# A minibinder against a DUF309 protein from Sagittula

Our target was a DUF309 domain-containing protein from Sagittula, possibly just one domain of it, and our binder was a 63-residue miniprotein.

Target sequence: MSFVPYVPGRTPRPPDGAYDALKEVSVPLQACGAWHAGLRFYRDGAFWEAHEVWEAVWMAAPEKSAEKLMVQGVIQLANARLKRRMGRDAAADRLEEIAADLMREAWARGGEAVMGVMPSDSSICEL

Starting binder: YKKKVKELVKKYEEEEDLEIAKRIKRIIKENREELKKEMSEEEFKKFLKRTYFKIHNTYPEVQ

This is the structural model for those sequences.
């Protein structure tokens, strides 16, 4: 299967529901399929796809939890990377700052590892 | 109305135009009863939660 990450305005948009099978959410959230599918998409540069599956994780996360803040943070990192591919650097910079603030607050509430993401985990934060 | 909102959310994700986010909120507010007829109550709650997450999470200052 040939896979081309969706970049609005530059590549074809996937059909609605194309990734619904990947949106399996269960507790603990950091072990669920949707979380790991999003990490795989993010690592592969499929930033729109990462944010799509991660929304399911976000919807399941407890309100005001460190986990919800972290999931929101990585969604914003994916969105920032997507905007950069669309050539919208100012929006990308702003989203990266929002993501950093969310992740910092997540660590303040949940300790040095939230959803398995640590401050030293440069593969997520640097992308 | 559900389709109209979903199309505007797609445009908002692509354009980052805050006027689109305001239009989405206005359509939902003005057509709430019609939207409730298009889906079950549980589907409507999820639709609202997901829609507002998309337009606020991309631009938190819009909240």
């Amino acid at each position: 299967m040939s896979f081309v990450p969706y970049v609005p305005g530059r590549t074809p948009r996937p059909p609605d529901g194309a990734y619904d099978a990947l949106k399996e959410v269960s507790v603990p959230l950091q072990a669920c399929g949707a979380w790991h599918a999003g990490l795989r998409f993010y690592r592969d540069g499929a930033f729109w796809e990462a944010h799509e599956v991660w929304e399911a994780v976000w919807m399941a996360a407890p309100e005001k939890s460190a986990e919800k803040l972290m999931v929101q943070g990585v969604i914003q990192l994916a969105n920032a990377r997507l905007k950069r591919r669309m050539g919208r650097d100012a929006a990308a910079d702003r989203l990266e700052e929002i993501a950093a603030d969310l992740m910092r607050e997540a660590w303040a509430r949940g300790g040095e590892a939230v959803m398995g993401v640590m401050p030293s985990d440069s593969s997520i934060c640097e992308l | 109305y559900k389709k109209k909102v979903k199309e505007l959310v797609k445009k908002y994700e692509e354009e980052e135009d805050l006027e689109i986010a305001k239009r989405i909120k206005r359509i939902i507010k003005e057509n709430r009863e019609e939207l409730k007829k298009e889906m079950s109550e549980e589907e409507f709650k999820k639709f609202l939660k997901r829609t507002y997450f998309k337009i606020h999470n991309t631009y938190p200052e819009v909240q």

The site spans target helices running from Trp48 to Ile98, together with loop residues such as Pro8, Arg13 and Arg88. Every structure and outcome here came from computation, and none from measurement.

Each step was made on the parent sequence, meaning the best design so far, and compared with it. Substitutions are always in the binder, and the residues they contact are the target's.

## The binder's first and third helices

We began with E15W/K49Y, in helices 1 and 3. The starting binder had no reliable placement on the target, so the old side chains had no contacts to report. In this variant, the predicted bond with the target was weaker. It too went unplaced, leaving no structural explanation.

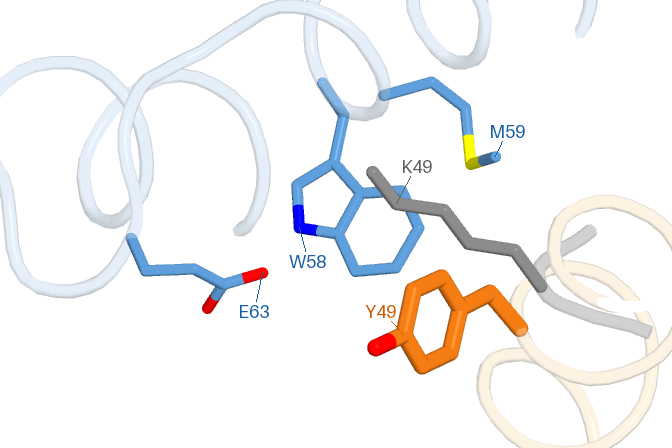
K49Y near target Trp58, Met59 and Glu63, with the old side chain gray, the new one orange and target residues blue. Only one of the repeated predictions is pictured each time, with dashes for its possible hydrogen bonds; some don't hold up in repeat predictions, and the text doesn't count them.

Next came K49R/R50K, exchanging basic side chains of unknown contacts in helix 3. The predicted strength of binding persisted. Charge was conserved, and the placement stayed uncertain.

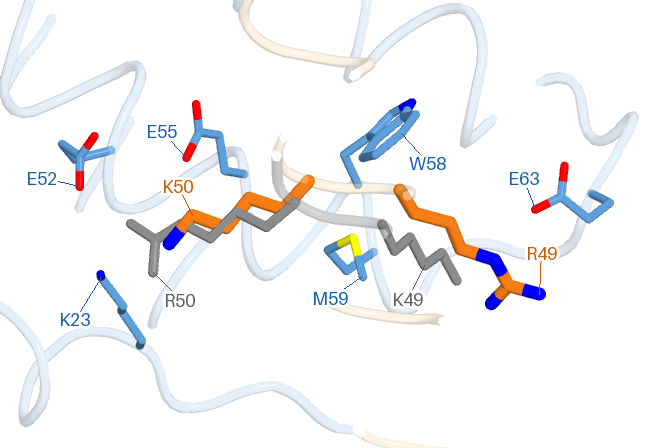
K49R/R50K near target Glu52, Glu55, Trp58 and Glu63.

K46R/N57R put arginines at two more helix 3 positions without established partners. The variant was expected to bind about as well as the parent sequence, and again no dependable arrangement emerged.

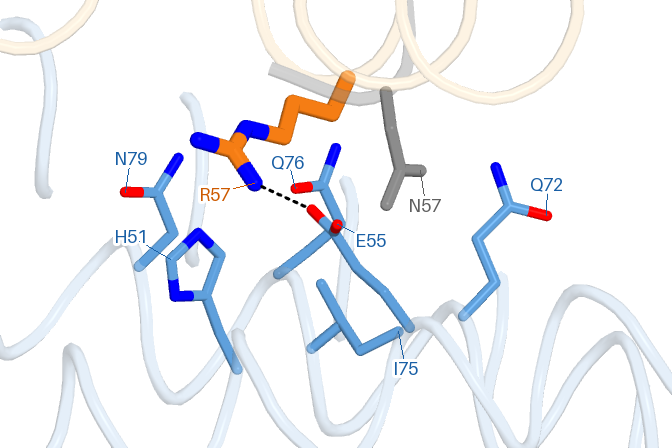
N57R near target Gln72, Ile75, Gln76 and Asn79.

E15A/E61D trimmed glutamates in helix 1 and the tail, neither with known contacts. It seemed to leave computed affinity intact, with the binder's position still unresolved.

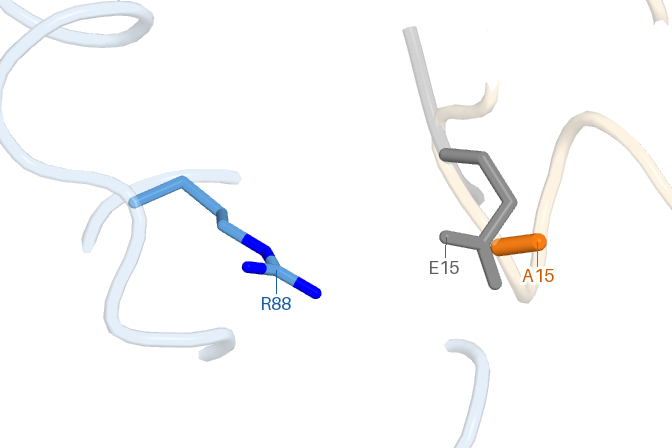
E15A near target Arg88.

## The end of helix 3 and the loop after helix 1

T58W replaced a small polar residue, likewise without assigned contacts, at the end of helix 3. It yielded a far tighter predicted binder and became the parent sequence. Now the complex was well defined: the binder's Trp58 lay against Asn79, Leu82, Lys83 and Met86, with a backbone hydrogen bond to Lys83. The broad indole probably anchored the binder by covering nonpolar surface beyond threonine's reach.

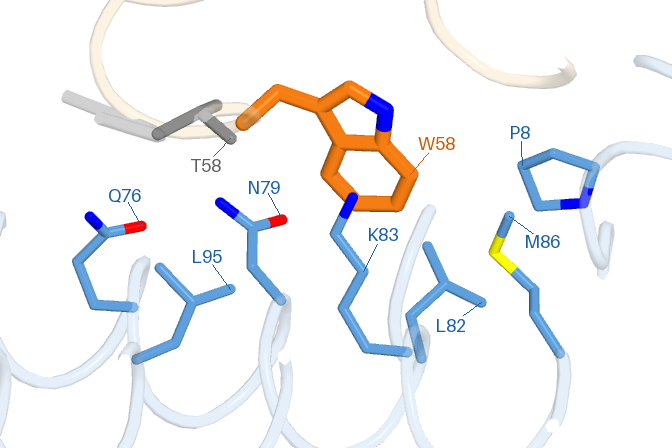
T58W among target Asn79, Leu82, Lys83 and Met86.

K6R/E14R changed helix 1, where the binder's Lys6 grazed the target's Asp16 and its Glu14 rested on Pro8. The predicted bond was far weaker. Arg6 found no lasting partner, Arg14 only brushed Tyr6, Pro8, Gly9 and Arg13, and the anchor lost its backbone hydrogen bond. Positive charge near Arg13 may have hurt, but neither substitution was tested alone.

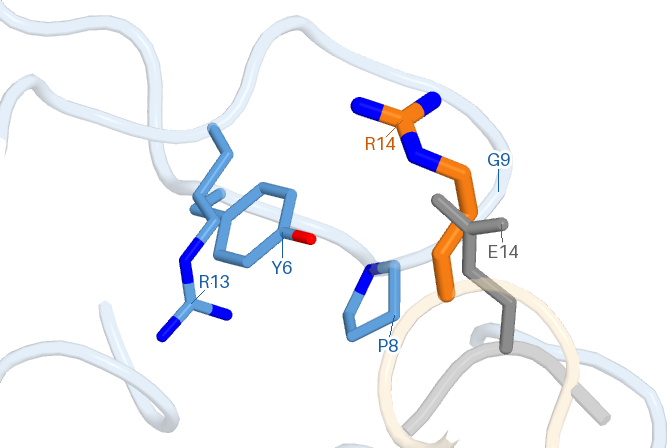
E14R beside target Tyr6, Pro8, Gly9 and Arg13.

E16M altered the binder's loop glutamate, which formed salt bridges with Lys83 and Arg88. The predicted strength of binding shrank sharply, and the binder lost its defined placement. Methionine offers similar length without charge, so those bridges probably helped hold the complex together.

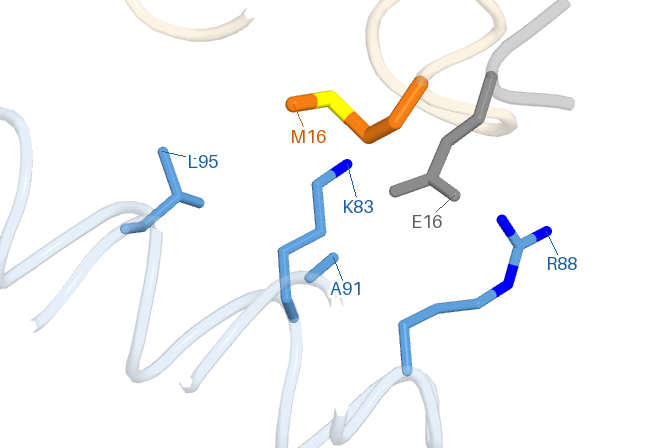
E16M near target Lys83, Arg88, Ala91 and Leu95.

E15D/E16W changed the same glutamate and its neighbor, which lightly touched Arg88. The variant was expected to bind far less avidly. Asp15 took up a salt bridge and a backbone hydrogen bond with Arg88, while Trp16 lay against Lys83, Ala91 and Leu95. However, the binder's Trp58 lost Leu82 and its hydrogen bond to Lys83. The new contacts apparently could not make up for a disturbed anchor and a missing acid at 16.

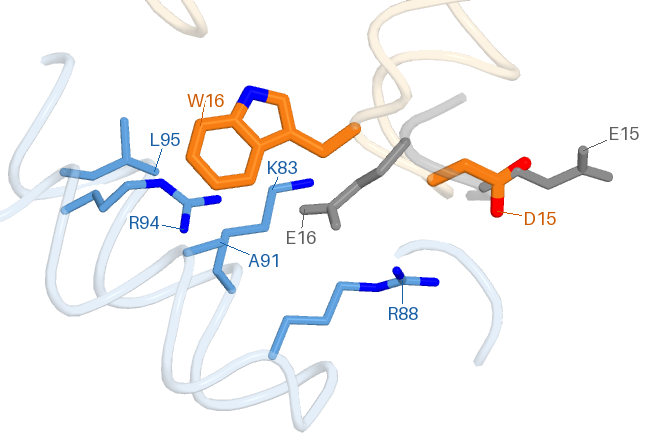
E15D/E16W near target Lys83, Arg88, Ala91 and Leu95.

## Around the target's Arg13, Glu52 and Glu55

K54R/Y59N changed a helix 3 lysine that bridged to Glu52 and Glu55, and a tail tyrosine with no persistent contact. It seemed to enhance computed affinity, and both substitutions were carried forward. Arg54 kept the bridges despite approaching the like-charged Arg13, and Asn59 remained unengaged. Arginine's broad charged group may suit the paired acids, although the contacts did not reveal which substitution helped.

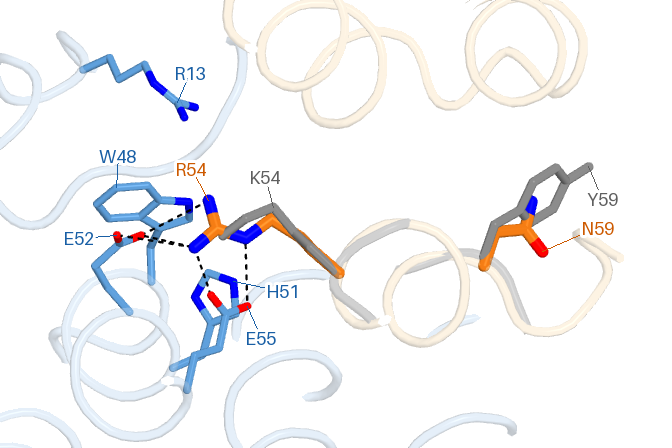
K54R/Y59N with target Arg13, His51, Glu52 and Glu55.

E13L/R54Y replaced that arginine along with the binder's Glu13, which touched Pro8 and paired with Arg13. It yielded a far looser predicted binder that could not be reliably positioned. Removing salt bridges from two helices at once was the likely cause.

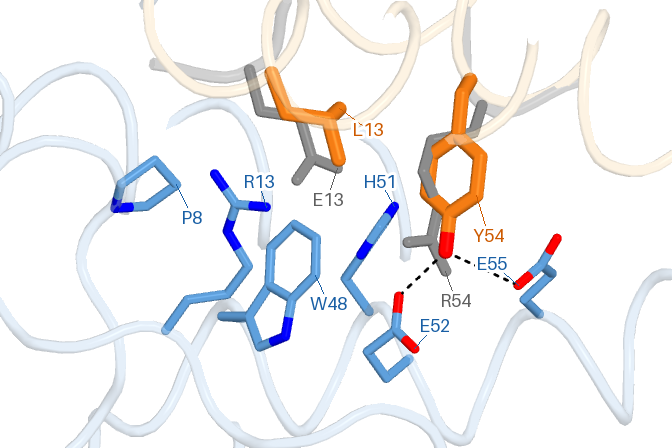
E13L/R54Y near target Pro8, Arg13, Glu52 and Glu55.

K49E/R54K restored lysine opposite Glu52 and Glu55 and reversed the charge of the binder's Lys49, which lay on the target's Trp58 and Met59 and bridged to Glu63, close to Lys68. The predicted bond was weaker. Lys54 retained its bridges, but Glu49 lost Met59 and faced Glu63 with the same charge. That repulsion plausibly contributed.

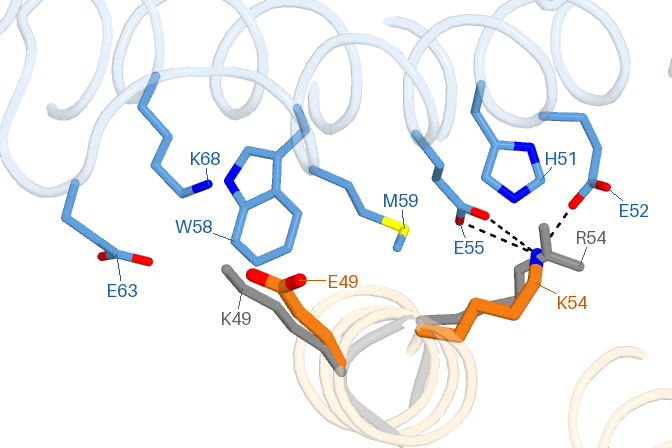
K49E/R54K with target Glu52, Glu55, Trp58, Met59 and Glu63.

## The faces of helices 1 and 3

K10R/W58T changed the binder's Lys10, which leaned on Arg13, and its tryptophan, which now touched Pro8 as well as Asn79, Leu82, Lys83 and Met86. The predicted strength of binding fell steeply. Arg10 bridged to the target's Asp16 but sat against the like-charged Arg13. Thr58 kept only the backbone hydrogen bond, suggesting that the tryptophan's value lay in its side chain.

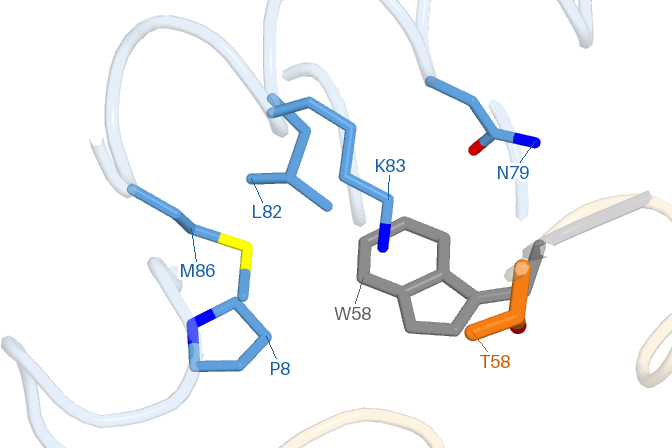
W58T with target Pro8, Asn79, Leu82, Lys83 and Met86.

E13D/N57D shortened the glutamate beside Pro8 and Arg13 and put a charge on the binder's Asn57, which hydrogen-bonded to Gln72 and the backbone contact at Gln76. The variant was expected to bind far less avidly, and its placement became uncertain. Aspartate lacks asparagine's side-chain hydrogen-bond donor and is costly to bury, though the shorter acid at 13 could also have been responsible.

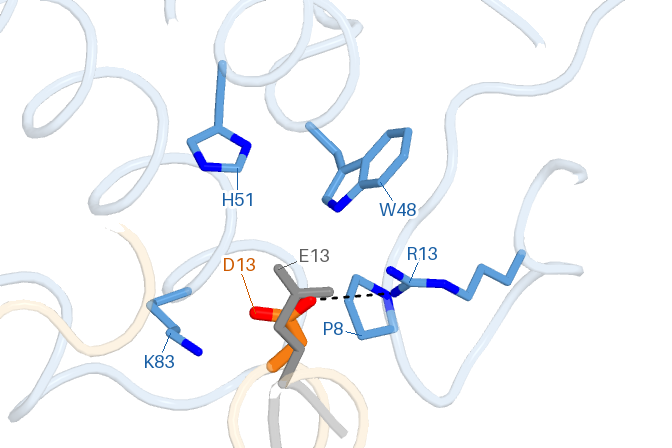
E13D near target Pro8, Arg13, Trp48 and His51.

K6V/W58L replaced the lysine grazing the target's Asp16 and the tryptophan covering the Leu82 and Met86 patch. It seemed to diminish computed affinity greatly. Val6 made no lasting contact. Leu58 kept the backbone hydrogen bond but left the patch for His51, and the binder's Pro60 lost Ile98. Being hydrophobic was apparently not enough at 58 without the ring's size.

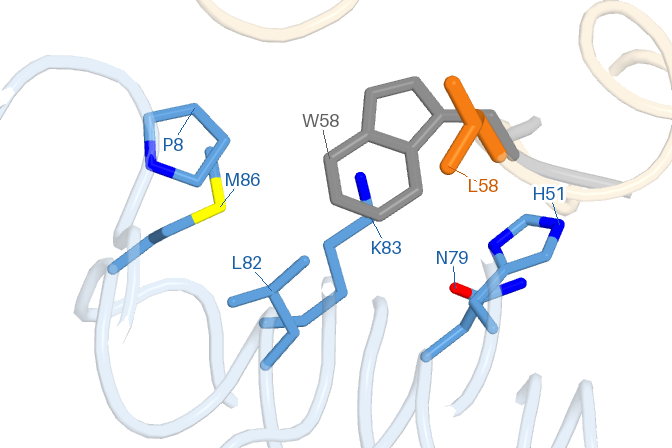
W58L with target His51, Asn79, Leu82, Lys83 and Met86.

F44G removed a helix 3 phenylalanine that had no regular contact with the target. It yielded a far looser predicted binder with no trustworthy placement. Lost interface contacts could not explain this. Phe44 may support the binder's own core, and glycine tends to destabilize helices.

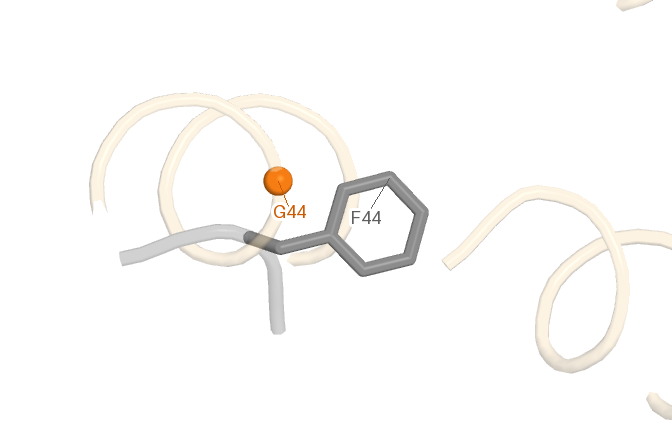
F44G, with no target residue close enough to be drawn.

## Around the target's Pro8 and Leu95

E13D/P60V again shortened the glutamate at Pro8 and Arg13, this time also replacing the tail proline that rested on Leu95 and Ile98. The predicted bond was far weaker. Asp13 kept the salt bridge but lost Pro8, and Val60 touched Arg94 and Leu95 but not Ile98. Either loss of nonpolar contact may have mattered, and new polar contacts elsewhere did not compensate.

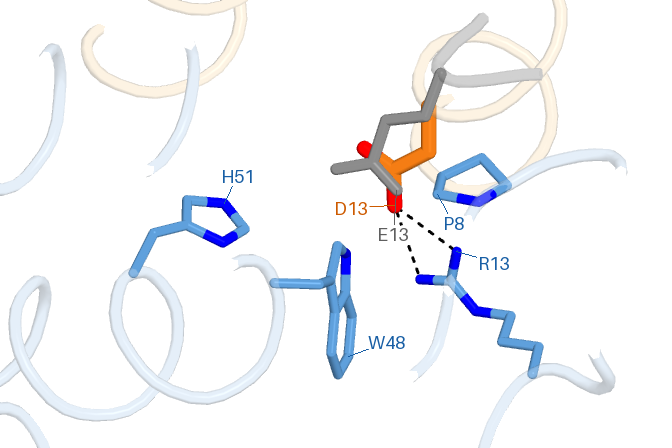
E13D with target Pro8, Arg13, Trp48 and His51.

E14K/R54L changed the glutamate lying on Pro8 and Gly9 and the arginine paired with Glu52 and Glu55. The predicted strength of binding shrank. Lys14 preserved the loop contacts, whereas Leu54 merely skimmed His51 and Glu55. The missing salt bridges were a likely cost, though the charge reversal at 14 may have added to it.

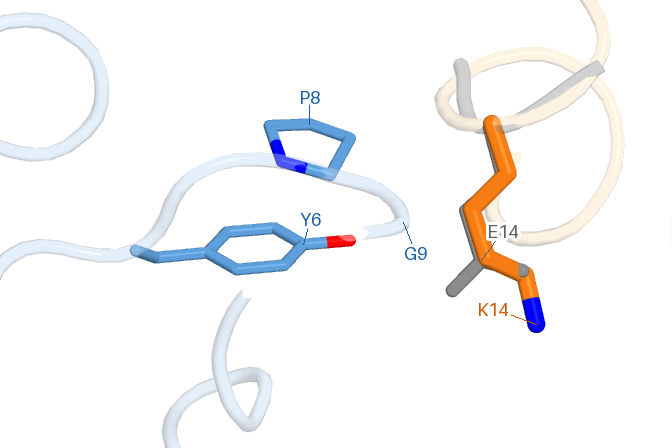
E14K beside target Tyr6, Pro8 and Gly9.

K10Y/E16D replaced the lysine leaning on Arg13 and shortened the loop acid bridging to Lys83 and Arg88. The variant was expected to bind more avidly, and it was kept. Tyr10 nestled against Tyr6, Arg13, Pro14 and Trp48, while the binder's Asp16 held both bridges. The binder's Glu7 and Glu14 now paired with Arg13 in place of its Glu13. An uncharged ring probably suited this aromatic, cationic corner better than lysine, but the credit could not be divided between the substitutions.

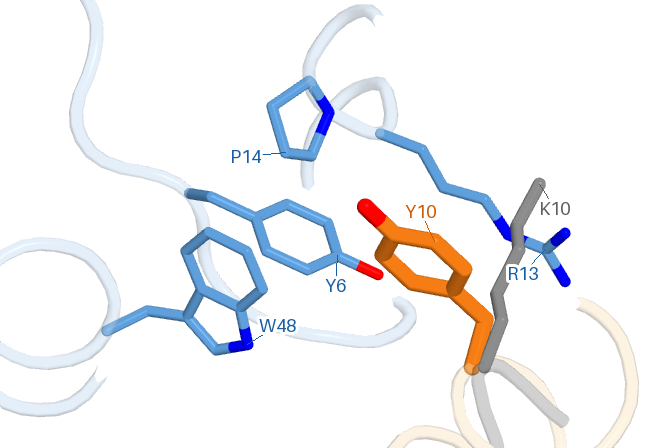
K10Y among target Tyr6, Arg13, Pro14 and Trp48.

## What this target wants

That last variant was the best overall. It carried K10Y, E16D, K54R, T58W and Y59N, had a well-defined modelled interface, and was predicted to bind far better than the start.

Final binder: YKKKVKELVYKYEEEDDLEIAKRIKRIIKENREELKKEMSEEEFKKFLKRTYFRIHNWNPEVQ

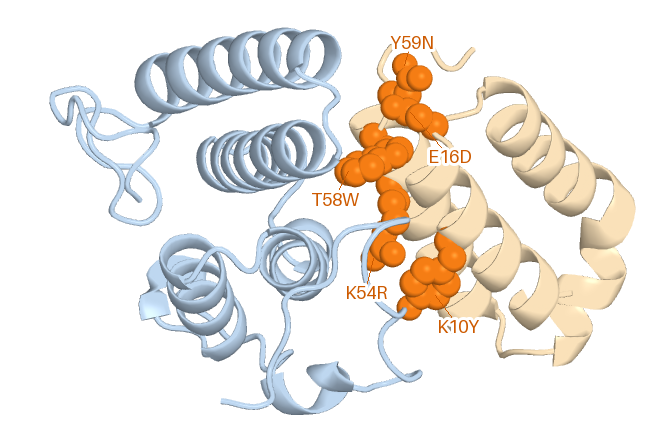
The final complex, with the target pale blue, the binder pale orange and the side chains that differ from the start as orange spheres.

The predictions favored, above all, tryptophan at binder position 58 over the target's Leu82 and Met86, and an acid at 16 between Lys83 and Arg88. Each was supported by a single substitution. Paired substitutions pointed, less directly, to tyrosine at 10, a basic residue at 54 facing Glu52 and Glu55, and lysine at 49 facing Glu63.

The favored design also kept glutamates at 7, 13 and 14 along the target's N-terminal loop, a neutral amide at 57 for Gln72 and Gln76, and proline at 60 on Leu95 and Ile98. Its Phe53, never varied, lay against the target's Glu55, Trp58, Gln72 and Ile75.

The predictions argued against shrinking the anchor at 58, trading salt bridges for hydrophobic side chains, placing an acid opposite Glu63, and replacing the binder's Phe44 with glycine, even though that residue lay outside the interface.